Scientist: A glutamate at the end of a helix stands out in this site, since both CDR2 and CDR3 of the starting nanobody reach it. The target is the type I-E CRISPR-associated protein Cse2/CasB from Sessilibacter corallicola.

Target sequence: MKINIYYLTKDELGSLIDWHAKLEDRRGDRAQLRRASNPIEVVSSPAFHRFLSFMKTENPSYHSADKFPENKLMLLAIIVGLVARLKSESTVVFAKALGAGDRKYSETRFQQLLQSRDEDEFFRRMSLAIHFLKGEVSVKDMCECICKWYKEYKVPSKTHLSDQFKFQMTVNYYQLSSD

Starting nanobody: EVQLQASGGGLVQAGGSLRLSCAASGRGFSLLPAAWFRQAPGKEREFVTAIRATGYGTSYTDSVKGRFTISRDNAKNTVYLEMNSLKPEDTAVYYCATGRRGLPIRRIRVSEVLYWGQGTQVTVSS

Backbone model:
């Protein structure tokens, strides 16, 4: 089975959403992941390795013997660390919420987020934006944002405009699309 | 608390098809994984299939793969089991069930079920 490096399949996303729901009962793991300051600290945590075991068990596209490519491990580390900060029942679209209302996430901080140069900057700036929203963000939408950033970061020459992280975040922050 | 009511069972010829429905009442059904189990005469209740709360992901016991399809409509609080190419060994009482939030669906055991529905009889004649 071929592991998709830059996206989550529906099965991967579904199992990740189930994993996130379980964190309500796994408060030690949740706290451990929320304390991570960067993706390497996420990879080093025992909670991340319990997550990987869950994913291997729950995804039909995985063999029990499959190895994750390093880029996939990094993507999952970013996702798991950031998603651990989310509340479990939100349908809120991340960038739309950042730009909504009278007390929106500042344009300066939003622009800095868009200009993140590496995994550590992205992780830190996304963490701040999630904190501003008090964790009220859709897990699905968060995963999609992260995957778009990661693909654009790793393979910029193959990213269509409509799939670009910066384009989609900007459209949503400024409320330019109904979708 | 969730209450489940299975329906749609009946008698069918081998090779035929049936669709089972499981209607849920109570709050929070859309947050729970759902499953179908079956119990043949003289045997223990066994896992057949499950679906995640989101609908993103399903599992099937080997004997039904490619023949049975689980689906759900969370707006209607309903889970479905479409059964095709039925065989006499599929004869059983079929039960719909839920687990708690986030329960892994690949191997749901009877002890992990949170709520059971009433069974519906499926009989496949040769």
């Amino acid at each position: 089975m071929k592991i998709n490096i830059y996206y989550l399949t529906k099965d991967e996303l579904g199992s990740l959403i189930d994993w996130h729901a379980k964190l309500e009962d796994r408060r030690g793991d949740r706290a451990q992941l929320r304390r991570a300051s960067n993706p390497i600290e996420v990879v080093s945590s025992p909670a991340f390795h319990r997550f990987l075991s869950f994913m291997k068990t729950e995804n039909p596209s995985y063999h029990s013997a499959d190895k994750f490519p390093e880029n996939k491990l990094m993507l999952l580390a970013i996702i798991v660390g950031l998603v651990a900060r989310l509340k479990s029942e939100s349908t809120v679209v991340f960038a739309k919420a950042l730009g909504a209302g009278d007390r929106k996430y500042s344009e300066t901080r939003f622009q800095q987020l868009l200009q993140s140069r590496d995994e550590d900057e992205f992780f830190r700036r996304m963490s701040l934006a999630i904190h501003f929203l008090k964790g009220e963000v859709s897990v699905k939408d968060m995963c999609e944002c992260i995957c778009k950033w990661y693909k654009e970061y790793k393979v910029p020459s193959k990213t269509h405009l409509s799939d670009q992280f910066k384009f989609q975040m900007t459209v949503n922050y400024y409320q330019l699309s109904s979708d | 608390e969730v209450q489940l009511q299975a329906s749609g069972g009946g008698l069918v010829q081998a090779g035929g098809s049936l669709r089972l429905s499981c209607a849920a009442s109570g709050r929070g059904f859309s947050l729970l994984p759902a499953a179908w189990f079956r119990q043949a005469p003289g045997k223990e209740r066994e896992f057949v299939t499950a679906i995640r709360a989101t609908g993103y992901g399903t599992s099937y016991t080997d004997s039904v793969k490619g023949r049975f399809t689980i689906s759900r409509d969370n707006a209607k609080n309903t889970v479905y089991l479409e059964m095709n190419s039925l065989k006499p060994e599929d004869t059983a009482v079929y039960y719909c069930a839920t687990g708690r939030r986030g329960l892994p669906i690949r191997r749901i055991r009877v002890s992990e079920v949170l709520y059971w529905g009433q069974g519906t009889q499926v009989t496949v004649s040769s």

How do they fit together?

Colleague: Every structure and outcome here is a computed prediction, and none is measured. Numbering runs sequentially along each chain, with no antibody scheme. Your glutamate is the target's Glu58. In the binder's CDR2, Arg52 forms salt bridges with it and with target Asp18, while Thr54 and Tyr56 lie against the helix bearing Asp18. In CDR3, Pro104, Ile105 and Arg106 gather around Glu58, and Arg101 pairs with target Glu89.

Scientist: Each step mutates the parent, the best design so far. What does Arg106 to Phe in CDR3 do?

Colleague: It is predicted to be very damaging. The arginine rests against target Glu58 and Pro60 and hydrogen-bonds to the Glu58 backbone. A phenyl ring cannot donate that bond, which may matter in this parent, but the variant has no reliable placement to inspect.

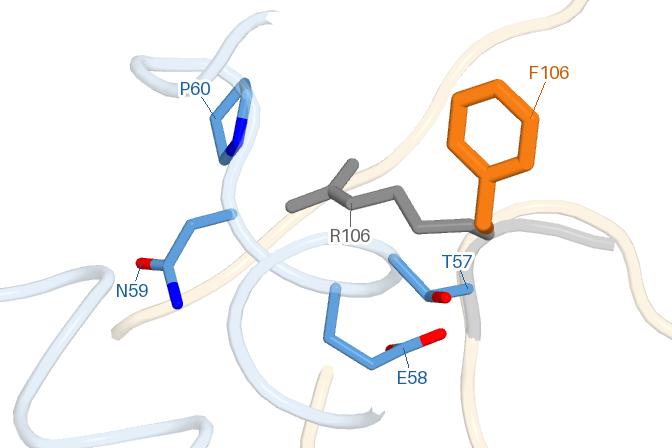
Arg106 to Phe, overlaid on the parent's pose, with the old side chain gray, the new one orange and target residues Thr57 to Pro60 blue. Only one of the repeated predictions is pictured each time, with dashes for its possible hydrogen bonds; some don't hold up in repeat predictions, and the text doesn't count them.

Scientist: And its neighbour, Ile105 to Ala?

Colleague: That ranks far lower. Ile105 hydrogen-bonds to target Glu58 through its own backbone, as alanine could, yet the model cannot dock the variant with confidence. The contact doesn't explain this; perhaps the branched side chain supports the loop's shape.

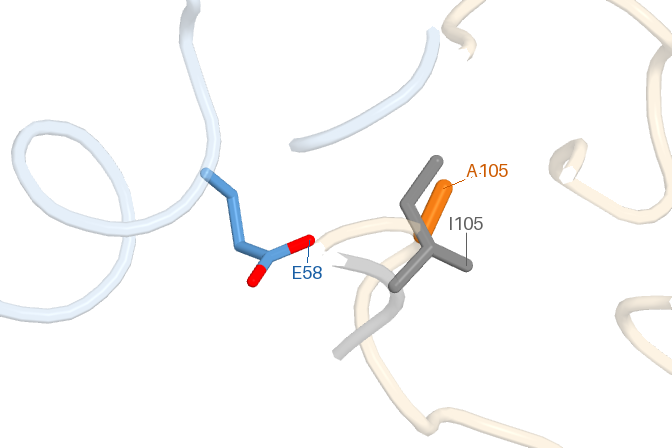
Ile105 to Ala, overlaid on the parent's pose beside target Glu58.

Scientist: What about Arg101 to Val, earlier in CDR3?

Colleague: Predicted affinity is much lower. Valine is short and uncharged, so it cannot replace the salt bridge to target Glu89, and no convincing complex emerges. That charge pair probably helps anchor the loop.

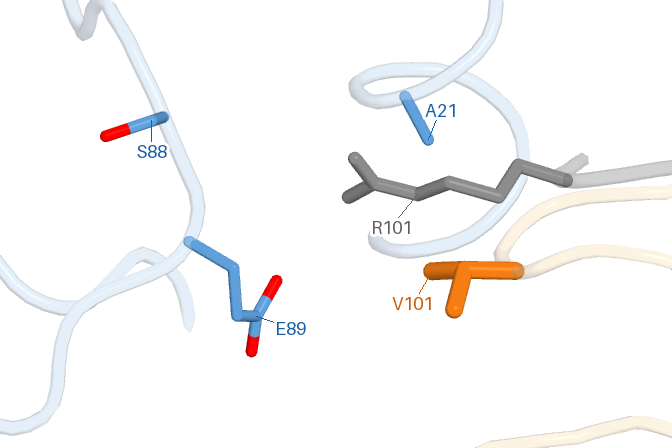
Arg101 to Val, with target Ala21, Ser88 and Glu89.

Scientist: In CDR1, how does Leu31 to Thr fare?

Colleague: It is predicted to be tolerated, ranking about level with the parent, which stays in place. Leucine only grazes target Glu89 and threonine makes no lasting contact, so little changes at the interface.

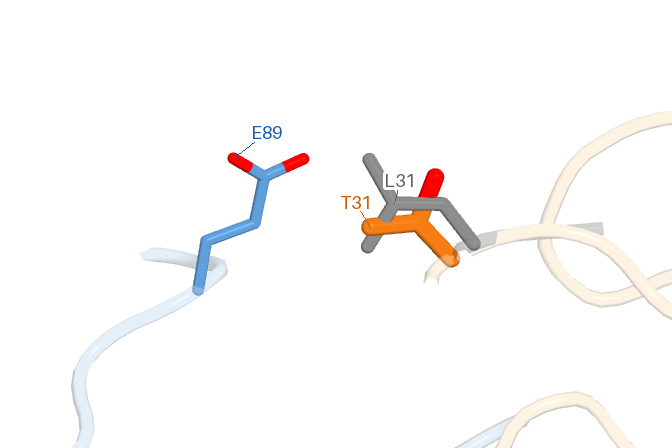
Leu31 to Thr, with target Glu89.

Scientist: And Leu31 to Pro?

Colleague: This is a better predicted binder, and it becomes the parent. Proline has no lasting target contact either, so contacts don't account for the gain. Since threonine also removes the leucine without benefit, proline's restricted backbone may be steadying CDR1.

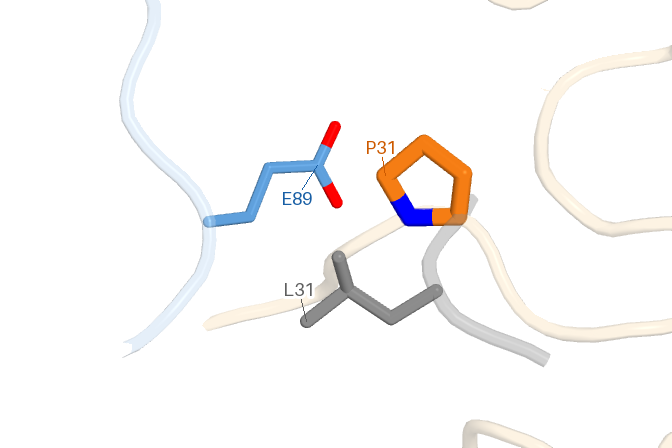
Leu31 to Pro, with target Glu89.

Scientist: With Pro31 in the binder, what comes of Arg106 to Phe?

Colleague: It ranks lower than the parent. The arginine lies against target Glu58 and Pro60, whereas the variant docks differently. Its phenylalanine meets target Asp18, Ala21 and Lys22, with a backbone hydrogen bond to Asp18. These contacts apparently don't make up for leaving the earlier arrangement.

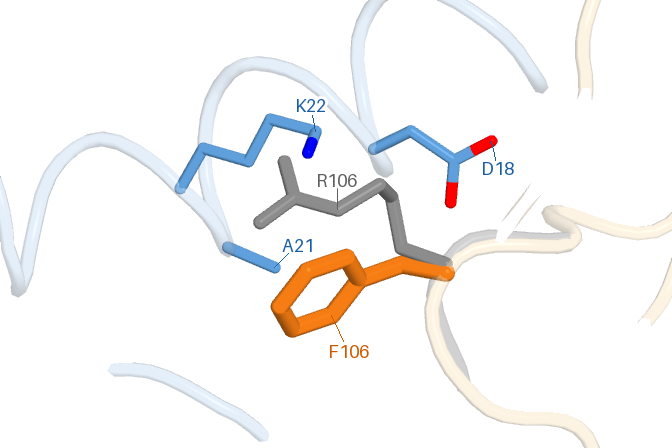
Arg106 to Phe, with the parent overlaid on the new pose near target Asp18, Ala21 and Lys22.

Scientist: What about Arg106 to Leu?

Colleague: By the model, it is far less likely to bind. Arginine's packing on target Glu58 and Pro60 gives way to an uncertain placement. Hydrophobic character alone seems insufficient at this point in the loop.

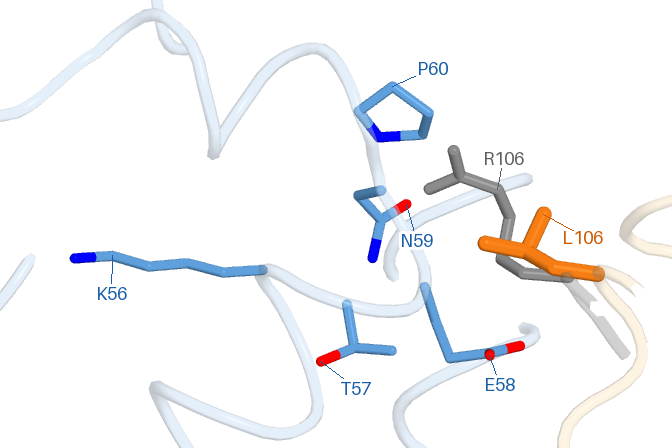
Arg106 to Leu, with target residues Lys56 to Pro60.

Scientist: How does Pro104 to Gly in CDR3 turn out?

Colleague: It is predicted to be advantageous and is carried forward alongside Pro31. Pro104 sits against target Phe54 and Glu58, which glycine merely brushes, and the binder's Arg52 also loses its hydrogen bond to the Glu58 backbone. Those losses can't explain an improvement. Possibly glycine's freer backbone lets the loop settle with less strain.

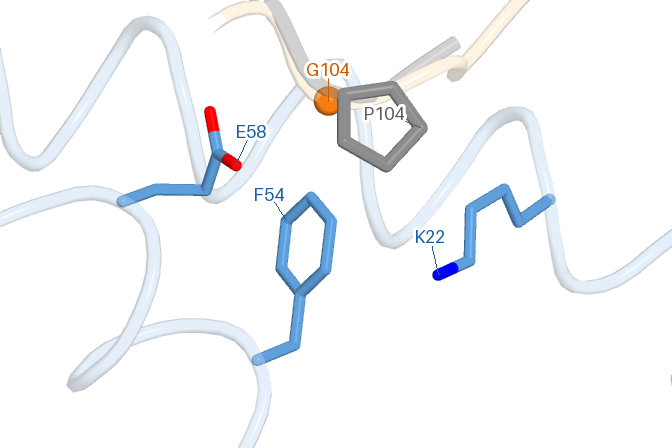
Pro104 to Gly, with target Lys22, Phe54 and Glu58.

Scientist: On that parent, what does Arg106 to Gly do?

Colleague: It gives a much poorer predicted binder. Arginine now leans on target Thr57 and Glu58, while glycine hardly reaches Glu58. The position seems to need a side chain that can cover this surface.

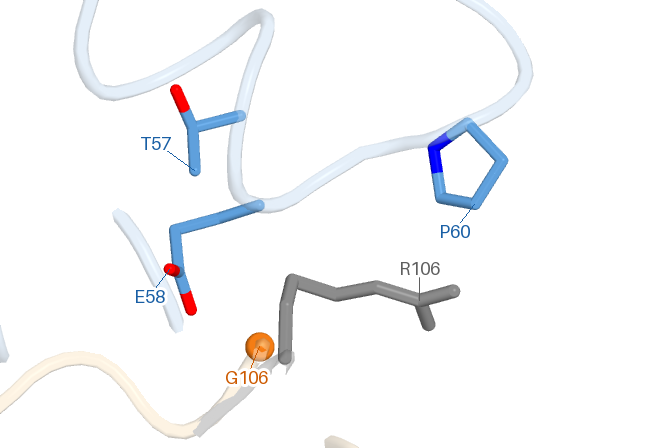
Arg106 to Gly, with target Thr57, Glu58 and Pro60.

Scientist: Over in CDR2, what about Gly57 to Arg?

Colleague: It ranks far below the parent. The glycine just skims target Asp11, so an arginine might seem well placed for a salt bridge, but the model finds no dependable pose. There may be too little room, or the loop may need a backbone shape that favors glycine.

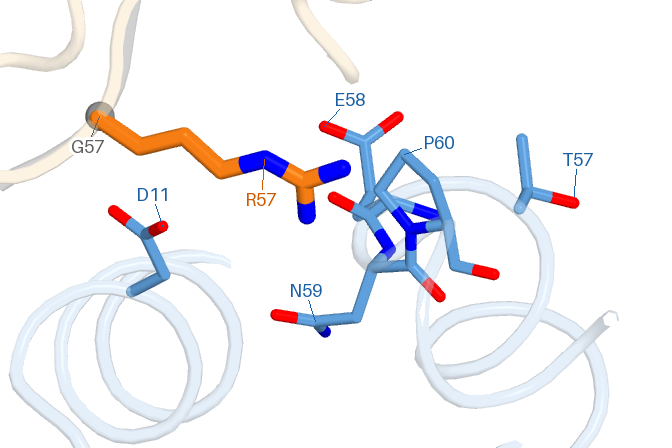
Gly57 to Arg, overlaid on the parent's pose with target Asp11 and Thr57 to Pro60.

Scientist: Back in CDR3, how does Ile105 to Asn do?

Colleague: Predicted affinity is sharply lower. The parent has the backbone hydrogen bond to target Glu58, and the variant cannot be placed reliably. With both small alanine and polar asparagine faring badly, I infer that hydrophobic bulk or branching matters, though the contacts don't show why.

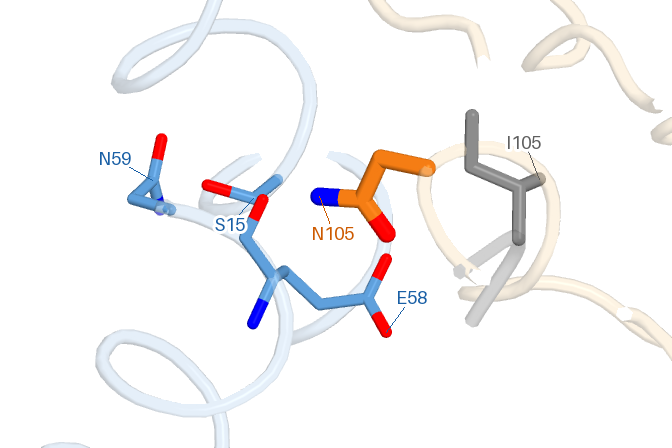
Ile105 to Asn, overlaid on the parent's pose with target Ser15, Glu58 and Asn59.

Scientist: What happens with Tyr56 to Asp in CDR2?

Colleague: That mutation is predicted to be severely damaging. Tyrosine lies across target Lys10, Leu13 and Gly14, where the glycine leaves room for a ring to approach the helix. Aspartate offers a charge and little packing surface, which may be why no clear binding mode remains.

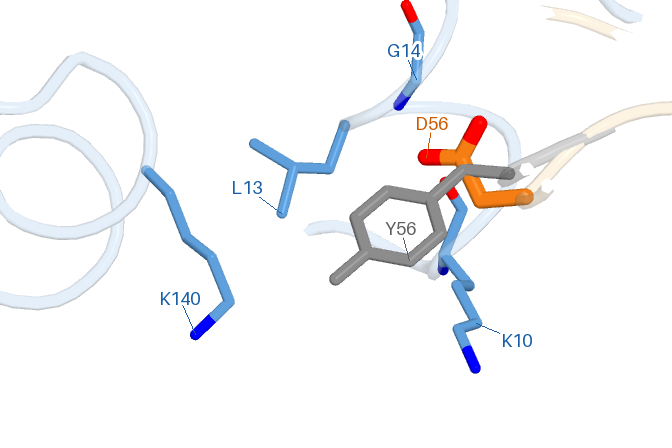
Tyr56 to Asp, overlaid on the parent's pose with target Lys10, Leu13, Gly14 and Lys140.

Scientist: And Arg52 to Ile, in the same loop?

Colleague: The model makes it much less likely to bind. Arg52 stretches over target Gly14 and Ser15 and forms salt bridges with Asp18 and Glu58. Isoleucine has neither the reach nor the charge for this acidic patch, a plausible reason its docking is unresolved.

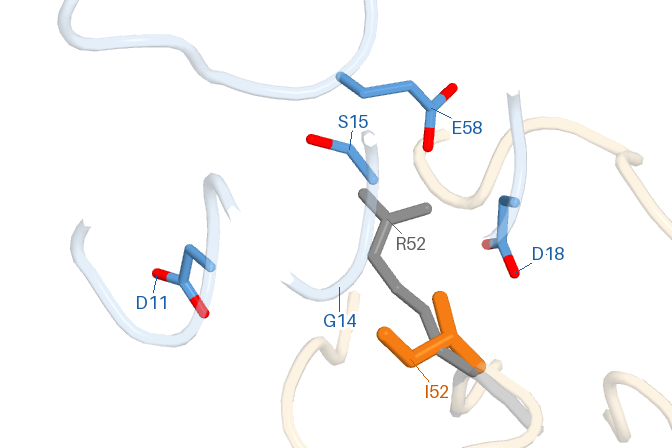
Arg52 to Ile, overlaid on the parent's pose with target Gly14, Ser15, Asp18 and Glu58.

Scientist: What does Arg106 to Phe do in the parent carrying Pro31 and Gly104?

Colleague: It ranks higher and becomes the parent. Where arginine meets target Thr57 and Glu58, the ring covers Glu58 and Pro60, and aromatic rings often pack well against proline. The binder's Arg52 also regains its hydrogen bond to the Glu58 backbone. Only Gly104 distinguishes this step from the previous one with phenylalanine, so its flexibility may be what lets the ring fit.

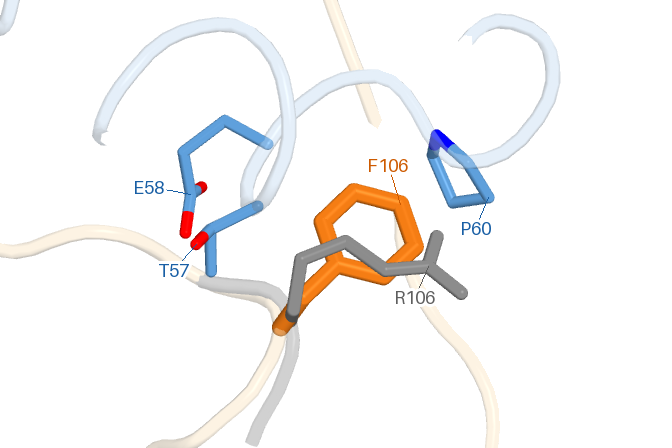
Arg106 to Phe, with target Thr57, Glu58 and Pro60.

Scientist: How about Tyr56 to His in CDR2?

Colleague: It is a far poorer predicted binder, so tyrosine stays. In this parent, Tyr56 contacts target Lys10, Leu13, Gly14 and Lys140, while the histidine variant has no trustworthy pose. Together with the aspartate result, this suggests that a smaller, more polar side chain cannot fill the site, even an aromatic one.

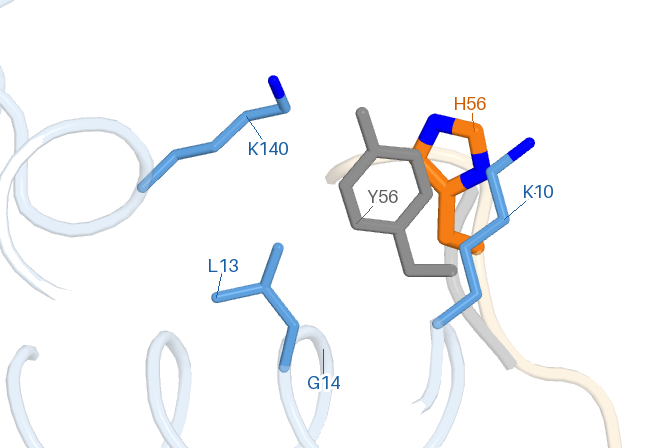
Tyr56 to His, overlaid on the parent's pose with target Lys10, Leu13, Gly14 and Lys140.

Scientist: Which design comes out best overall?

Colleague: The one combining Leu31 to Pro, Pro104 to Gly and Arg106 to Phe. It ranks far higher than the starting nanobody, and its interface is predicted with confidence.

Final sequence: EVQLQASGGGLVQAGGSLRLSCAASGRGFSPLPAAWFRQAPGKEREFVTAIRATGYGTSYTDSVKGRFTISRDNAKNTVYLEMNSLKPEDTAVYYCATGRRGLGIFRIRVSEVLYWGQGTQVTVSS

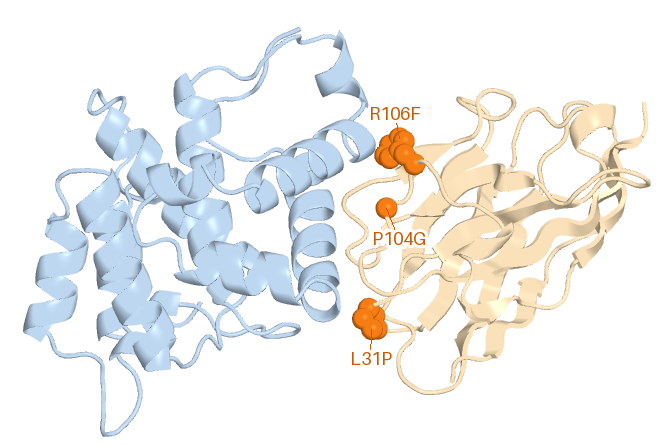
The final complex, with the target pale blue, the binder pale orange and the side chains that differ from the start as orange spheres.

Scientist: So what does this target want from a binder?

Colleague: The predictions favor long, positive side chains facing its acidic residues: binder Arg52 for target Asp18 and Glu58, and binder Arg101 for target Glu89. They also favor the broad ring of Tyr56 over target Gly14, and the branched, hydrophobic Ile105, whose backbone bonds to Glu58. Binder Thr54 and Arg107 rest on target Ile17 and Thr57 respectively, though no step probes them.

Loop shape appears to count too, with proline preferred at binder position 31 and glycine at 104. Phenylalanine at 106 suits target Glu58 and Pro60, but only once Gly104 is present, so a mutation rejected in one parent can deserve another look after its loop changes.

By the same predictions, avoid trading the binder's salt-bridging arginines for short hydrophobic residues, putting smaller or more polar side chains at 56 or 105, or placing arginine at 57. Leucine and glycine at 106 are also disfavored, each in the one parent where it is tried.